The starting design is a helical minibinder of 70 residues that rests its first and fourth helices against the target, a DUF3788 domain-containing protein from Bacillota. All structures and binding outcomes described here come from computation, not measurement.

Target sequence: MIWKDCFPAEVQPTEQQIATFIANPLWDVCNQYLQQAYEAKPKYSYSGCSMQAGWNIKYAKAGKSLCTLYPMEGYFILLVVVGKKEMAAAEELMPLLSPYVQQVFAKAKIGQGQKWLMLEIKQKEVLEDAWKLITLRREPKHPIEWRRSND

Starting design: GMSAMELHEVLFQKFMSGDKSFLDLYKKYRNNPEKFIALIAEKEGAPEKHVADFLEDMRPHLEEWLADQQ

Predicted starting complex, target first:
């Protein structure tokens, strides 16, 4: 089942419809974290032209992208940009992250001092690594709350 | 013409490589997206809808880039 065919540009899915399609509890965990830790609101956007066509969910704060989320069947893709200002810290962080995230980072091409990381969120540890990368772009407003509820 | 995916890749690479012609057009027309879309579509020989789709995806990143130029 292809996401873009379920919800065309004229029909924005509800939050529940997206969660049902993905069928992975990490989706709700991710959205709740971003909304609580950053007080960020999801922005729904449709793309017919990206590698992940269809409706996507963007999170931003203070004019800076935190991530873009792409629904998939059984998982989702999280796009996080490691900007020029964050690159040195990201390089220092990599040895502490999962081998999968390290591989995506190493393979990503650099442009304007940035790397654009498309992370397949299939496991909780990869999601937690993504959150560490998002933290490099902006400190969360409420950093402690999600850790206690994510057992 | 050029498919939506092909155009997105071309314009994304112009952004990542720092293509001055592309970035200067964005800076000039950021508050007139219809004009930006028309000019890019003409330059690339692509449908305006495909440029509009690219801009919808990329506008937050283009705005962040512009703010970093300050």

Binder residues Phe12, Met16, Met58 and His61 gather around Trp116, on a strand of the target. Nearby, binder Phe15 and Met16 make backbone hydrogen bonds with target loop residue Gln112, and Met16 also lies against target Gly111. Binder His8 meets another target loop at Cys49.

The binder's fourth helix supplies a run of polar contacts. Glu56 hydrogen-bonds to target Ser45, and Asp57 to target Ser47. Salt bridges join binder Asp57, Glu64 and Asp68 to target Lys58, Arg137 and Lys85, respectively, and Glu64 also rests on target Lys64. Every mutation below is in the binder.

## Mutant 1

His8 to Leu, Phe12 to Leu, Phe15 to Trp and Asp53 to Thr together greatly reduce predicted binding relative to the starting design. No reliable pose emerges, so the new contacts are unknown. The mutant removes the rings that meet target Cys49 and Trp116 and enlarges the one beside target Gln112, which may spoil the fit of the first helix.

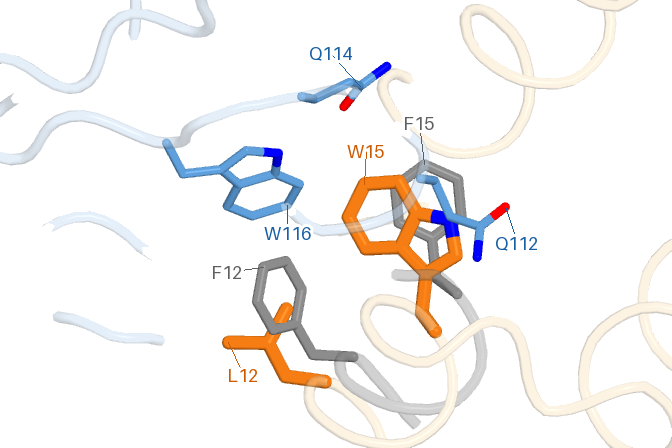
Phe15 to Trp and Phe12 to Leu near target Gln112 and Trp116, with old side chains in gray, new ones in orange and target residues in blue. In every panel, a dashed line is a polar contact in that particular model; the text goes by what most predictions agree on, which may be fewer bonds.

## Mutant 2

With Ala4 to Leu, Asp53 to Lys, Phe54 to Ala and Glu64 to Asp, the predicted effect is strongly negative. The binder cannot be placed with confidence. In the parent sequence, the first three positions only graze the target's Cys49 loop, while Glu64 pairs with target Arg137. The shorter Asp might not reach that partner, and losing Phe54 could loosen the binder's own packing.

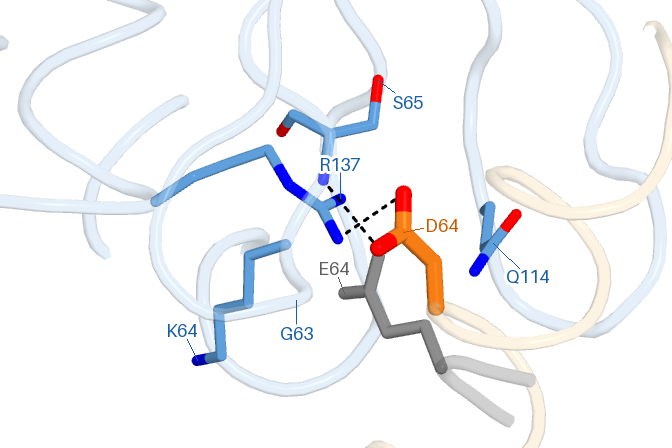
Glu64 to Asp beside target Lys64, Ser65 and Arg137.

## Mutant 3

This mutant combines Ala4 to Ser, Phe15 to Arg, Leu23 to Glu and Glu56 to Phe, and predicted binding is sharply reduced. Two hydrophobic residues near target Gln112 become charged, and position 56 loses the group that hydrogen-bonds to target Ser45. Either could matter, but there is no dependable pose to show how.

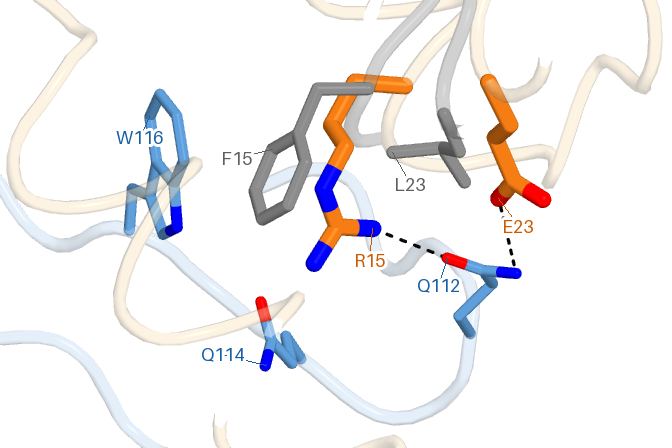
Phe15 to Arg and Leu23 to Glu with target Gln112, Gln114 and Trp116.

## Mutant 4

The predicted effect of Met5 to Glu, Asp53 to Ala, His61 to Tyr and Trp65 to Tyr is negative. Binder Tyr61 keeps the contact with target Trp116, reaches target Ser65 and Val81, and hydrogen-bonds to target Thr68. Binder Tyr65 bonds to target Gln112, and binder Glu5 settles against the target's Cys49 loop, with which position 53 loses its faint contact. The contacts are mostly gains and do not explain the decline.

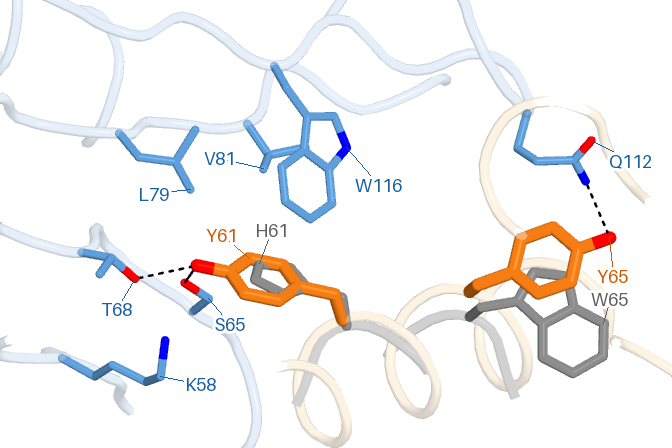
His61 to Tyr and Trp65 to Tyr among target Thr68, Val81, Gln112 and Trp116.

## Mutant 5

Ala4 to Gly, Met5 to Ser, His8 to Tyr and Pro60 to Glu improve predicted binding. Where binder His8 meets only target Cys49, Tyr8 also covers target Ser50. Binder Glu60 rests on target Ser65, whereas the proline has no stable partner, and positions 4 and 5 remain marginal. The larger ring may suit the loop better, and removing a proline may steady the fourth helix, although neither effect is isolated. All four mutations are carried forward in the new parent sequence.

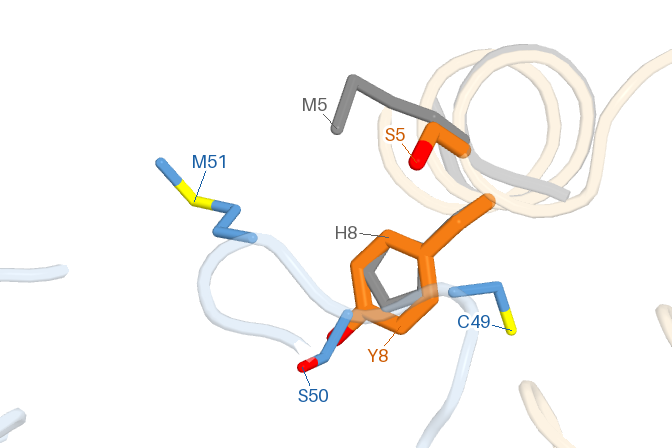
His8 to Tyr and Met5 to Ser beside target Cys49, Ser50 and Met51.

## Mutant 6

After Met58 to Thr and Trp65 to Tyr, predicted binding is reduced. Binder Thr58 still touches target Trp116, and Tyr65 gains a hydrogen bond to target Gln112. Elsewhere, binder Met16 loses its backbone bond to that glutamine, and binder Glu64 leaves target Lys64. Short, branched threonine may be a poor substitute for flexible methionine in a helix that packs against a broad aromatic ring.

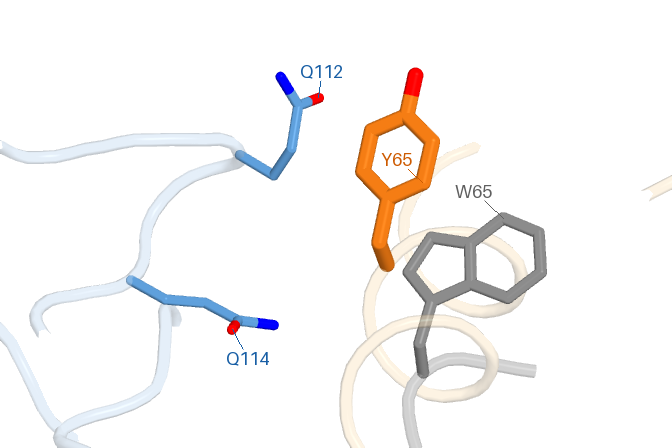
Trp65 to Tyr next to target Gln112 and Gln114.

## Mutant 7

Tyr8 to Phe, Ser17 to Asp, Lys49 to Glu and Glu60 to Pro have a negative predicted effect. The ring at binder position 8 shifts from target Cys49 and Ser50 to Ser50 and Met51, and the restored proline gives up the contact with target Ser65. Positions 17 and 49 have little or no contact before or after. This is consistent with Tyr8, Glu60 or both contributing to the gain in mutant 5.

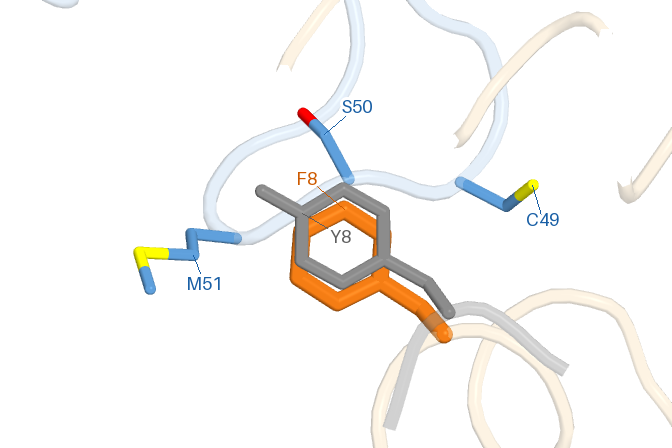
Tyr8 to Phe against target Cys49, Ser50 and Met51.

## Mutant 8

Pairing Glu60 to Ala with Glu64 to Arg greatly reduces predicted binding. Binder Ala60 only brushes target Ser65. Binder Arg64 finds a salt bridge with target Glu86, but puts a positive charge beside target Arg137, the glutamate's former partner. That repulsion may shift the binder: its Met16 loses both target Trp116 and the backbone bond to target Gln112, and its Asp68 separates from target Lys85.

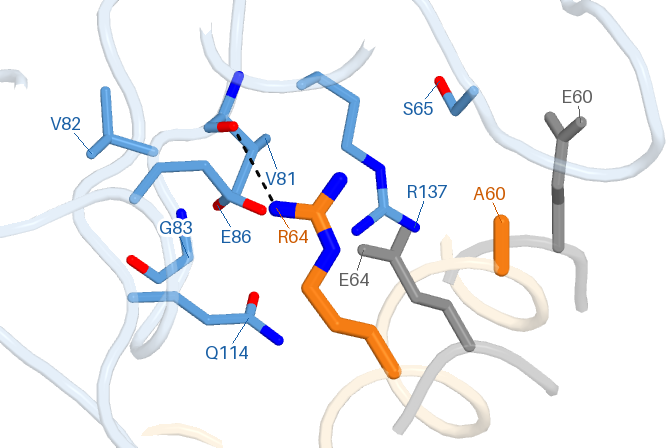
Glu64 to Arg and Glu60 to Ala with target Ser65, Val81, Glu86 and Arg137.

## Mutant 9

Asp57 to His and Glu60 to Asn leave predicted binding essentially unchanged. Binder position 57 gives up its salt bridge with target Lys58, but the histidine makes a backbone hydrogen bond with that residue, lies against target Ser47 and Ser50, and bonds to target Tyr70. Binder position 60 trades target Ser65 for a hydrogen bond to the same lysine. These contacts may offset the lost charge pair. The parent sequence is retained.

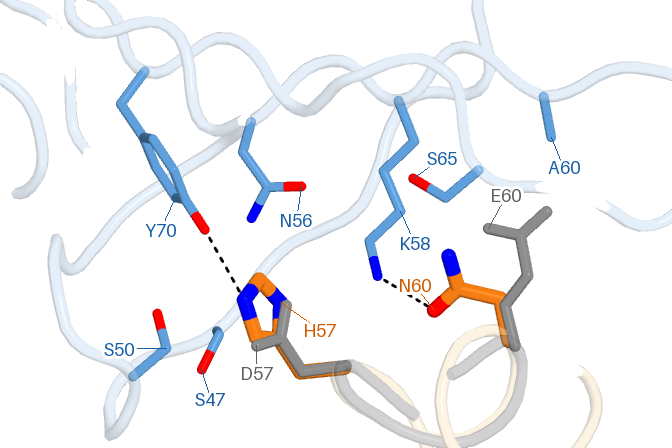
Asp57 to His and Glu60 to Asn near target Ser47, Lys58 and Tyr70.

## Mutant 10

For Met16 to Gln with Glu64 to Gln, the predicted effect is negative. Binder Gln16 keeps the backbone bond to target Gln112 and adds a bond to target Gly111, but no longer covers target Trp116. Neutral Gln64 bonds to the backbone of target Ser65 and loses the salt bridge with target Arg137. Binder Asp68 also loses target Lys85. The new hydrogen bonds seem not to repay the lost packing and charge pairing.

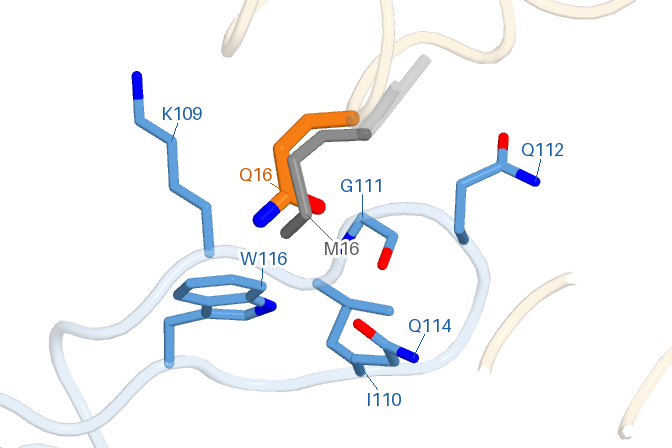
Met16 to Gln beside target Gly111, Gln112 and Trp116.

## Mutant 11

The mutations are Tyr26 to Leu and His50 to Tyr, and the predicted effect is positive. Binder Tyr50 sits against target Cys49, which the histidine only grazes. Along the same helix, Asp53 and Asp57 now pack against target Ser47, and Asp53 hydrogen-bonds to it, suggesting that the larger ring helps seat the helix on this loop. Position 26 has no lasting target contact in either form. Both mutations join the parent sequence.

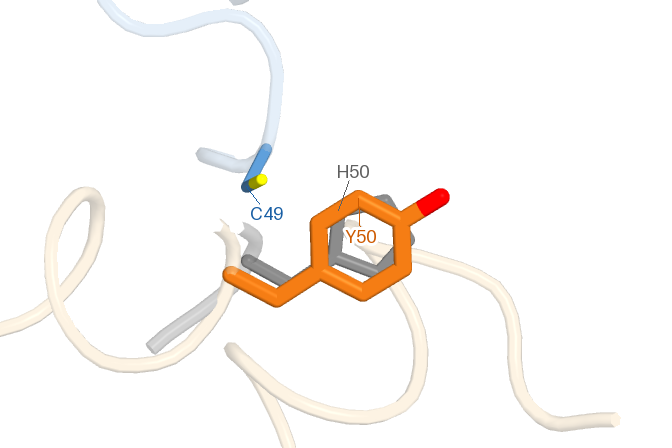
His50 to Tyr next to target Cys49.

## Mutant 12

Gly4 to Ala, Ser5 to Ile, Tyr8 to His and Phe22 to Tyr cause a large drop in predicted binding. No trustworthy pose remains. The mutant removes the tyrosine lying on target Cys49 and Ser50 and adds bulk nearby, while position 22 could affect the binder's fold. The starting design docks with Ala4 and His8, so those reversions are not an obvious explanation on their own.

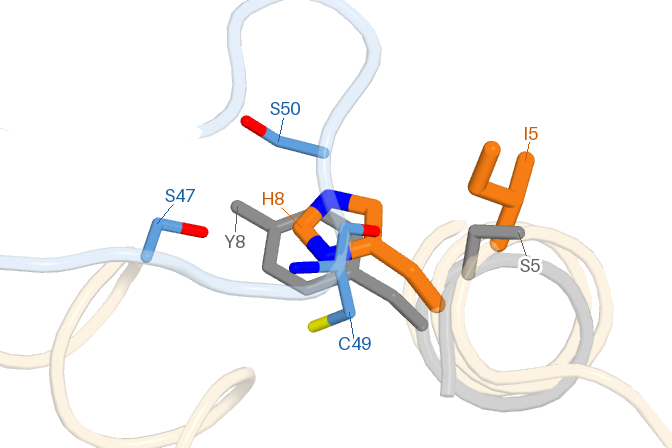
Tyr8 to His and Ser5 to Ile near target Ser47, Cys49 and Ser50.

## Mutant 13

With Met16 to Thr and His61 to Tyr, predicted binding is much reduced. Binder Thr16 still meets target Trp116, but loses target Gly111 and the backbone bond to target Gln112. Binder Tyr61 reaches beyond target Trp116 to Ser65, Thr68, Leu79 and Val81, while binder Tyr50, Asp53 and Asp57 lose contacts with the target's Cys49 loop. As in mutant 4, Tyr61 adds local contacts in a poorer design, possibly because its bulk alters how the helix sits.

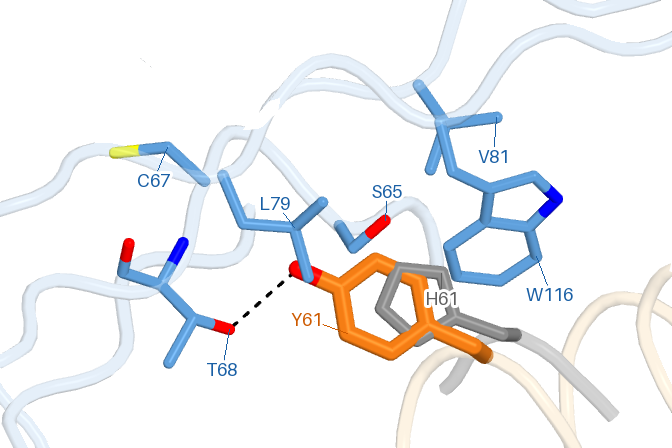
His61 to Tyr among target Ser65, Thr68, Leu79, Val81 and Trp116.

## Mutant 14

Ser17 to Lys and Asp57 to Glu have a strongly negative predicted effect. Binder position 17 loses a faint contact with target Gln112. Binder Glu57 bonds to target Asn56 and Tyr70, and the salt bridge with target Lys58 passes to binder Glu60. Meanwhile, binder Tyr50 and Asp53 leave target Cys49 and Ser47, respectively. Since position 57 keeps its charge, the geometry of the longer acid may be what unsettles the loop contacts.

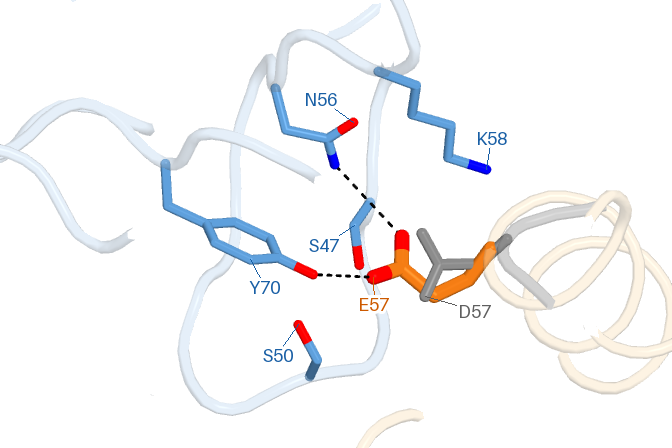
Asp57 to Glu with target Ser47, Asn56, Lys58 and Tyr70.

## Mutant 15

Combining Gly4 to Tyr, Tyr8 to Asn, Met16 to His and His61 to Ser severely reduces predicted binding. The binder's placement is too uncertain to read contacts from. Two side chains that surround target Trp116 are replaced, along with a ring on target Cys49, so both packing patches may be weakened at once.

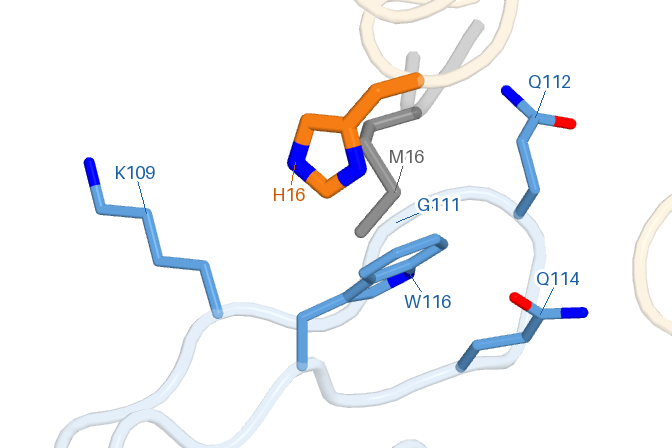
Met16 to His near target Gly111, Gln112 and Trp116.

## Mutant 16

The predicted effect of Ser5 to Ala and Tyr50 to His is negative. Position 5 stays peripheral, but binder His50 fails to hold target Cys49, and binder Asp53 loses its contacts with target Ser47 and Cys49. Because Leu26 is still present, this near reversal points to Tyr50 as the likelier source of the gain in mutant 11.

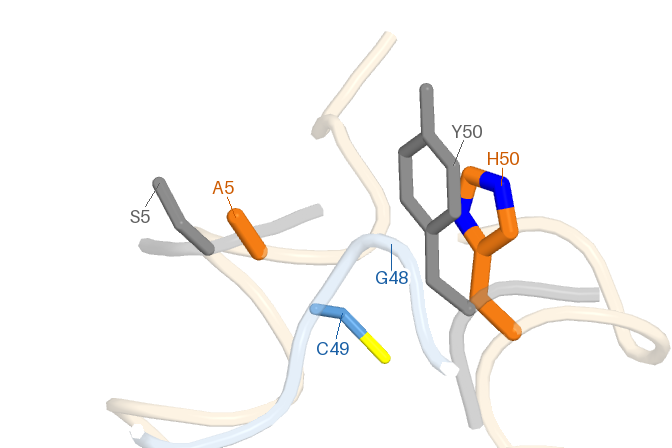
Ser5 to Ala and Tyr50 to His beside target Gly48 and Cys49.

## Mutant 17

This mutant carries Met58 to Gly, Arg59 to Leu, Glu60 to Ile and Glu64 to Gln, and predicted binding falls steeply. Binder positions 58 and 16 both lose target Trp116. The salt bridges from binder Glu60 and Glu64, which in this parent sequence reach target Lys43 and Arg137, also disappear. Binder Ile60 packs against target Lys58 and Ser65, and Leu59 removes a positive charge near target Lys43, but these changes apparently cannot compensate. Glycine may also weaken the helix.

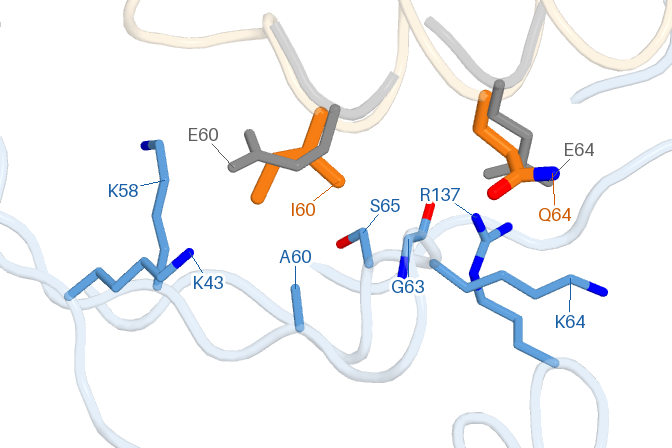
Glu60 to Ile and Glu64 to Gln with target Lys43, Lys58, Ser65 and Arg137.

## Mutant 18

For Tyr8 to Trp, Phe12 to Asp, Phe15 to Asp and Glu64 to Asp, the predicted effect is large and negative. No convincing complex forms in the model. Small acids replace the phenylalanines that rest on target Trp116 and Gln112, probably sacrificing packing and introducing charges that are costly to bury. The other two mutations cannot be judged separately.

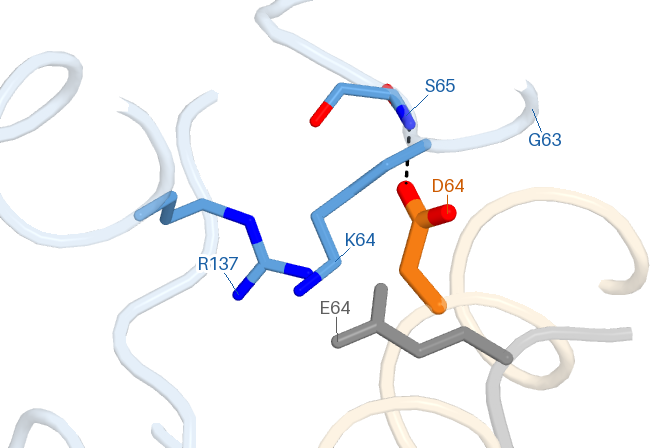
Glu64 to Asp near target Gly63, Lys64, Ser65 and Arg137.

## Mutant 19

Phe12 to Tyr and Phe15 to Glu greatly reduce predicted binding. The pose is again unresolved. One mutation adds a hydroxyl to the ring against target Trp116, and the other puts an acid beside target Gln112. This face of the first helix appears to tolerate added polarity poorly, though either mutation could be responsible.

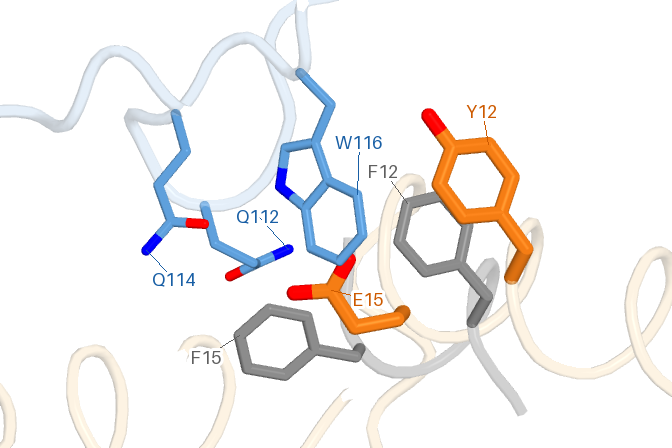
Phe15 to Glu and Phe12 to Tyr beside target Gln112, Gln114 and Trp116.

## The best design and what the target favors

Mutant 11 is the best design overall, with predicted binding greatly improved over the start. It carries Ala4 to Gly, Met5 to Ser, His8 to Tyr, Tyr26 to Leu, His50 to Tyr and Pro60 to Glu.

Final design: GMSGSELYEVLFQKFMSGDKSFLDLLKKYRNNPEKFIALIAEKEGAPEKYVADFLEDMREHLEEWLADQQ

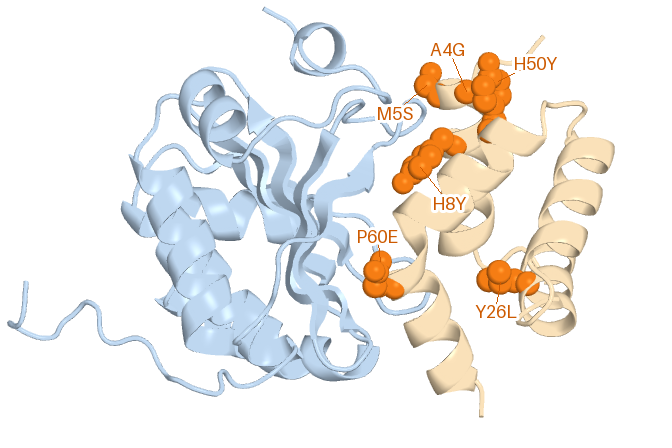
The whole final complex, with the target in pale blue, the binder in pale orange and side chains that differ from the start as orange spheres.

The predictions favor a largely hydrophobic cluster around target Trp116, made of binder Phe12, Met16, Met58 and His61. Beside it, binder Phe15 and Met16 hold target Gln112 through backbone hydrogen bonds, supported by binder Trp65. At the target's Cys49 loop, they favor tyrosines at binder positions 8 and 50, with the clearer evidence for Tyr50, and the short acids Asp53 and Asp57 against target Ser47.

Along the fourth helix, acidic side chains suit the target's positive charges in the models. Binder Glu64 pairs with target Arg137, binder Glu56 and Glu60 with target Lys43, and binder Asp57 with target Lys58. There is some latitude, since His57 with Asn60 is tolerated, but every mutant that replaces Glu64 has reduced predicted binding.

The predictions argue against charged or more polar residues at binder positions 12, 15 and 16, small residues at 58, Glu at 57, Pro at 60 and Tyr at 61. Each of these was tested alongside other mutations, so the individual preferences are inferences. Overall, the predictions favor extending contact with the target's Cys49 loop while keeping its Trp116, Gln112 and Arg137 engaged.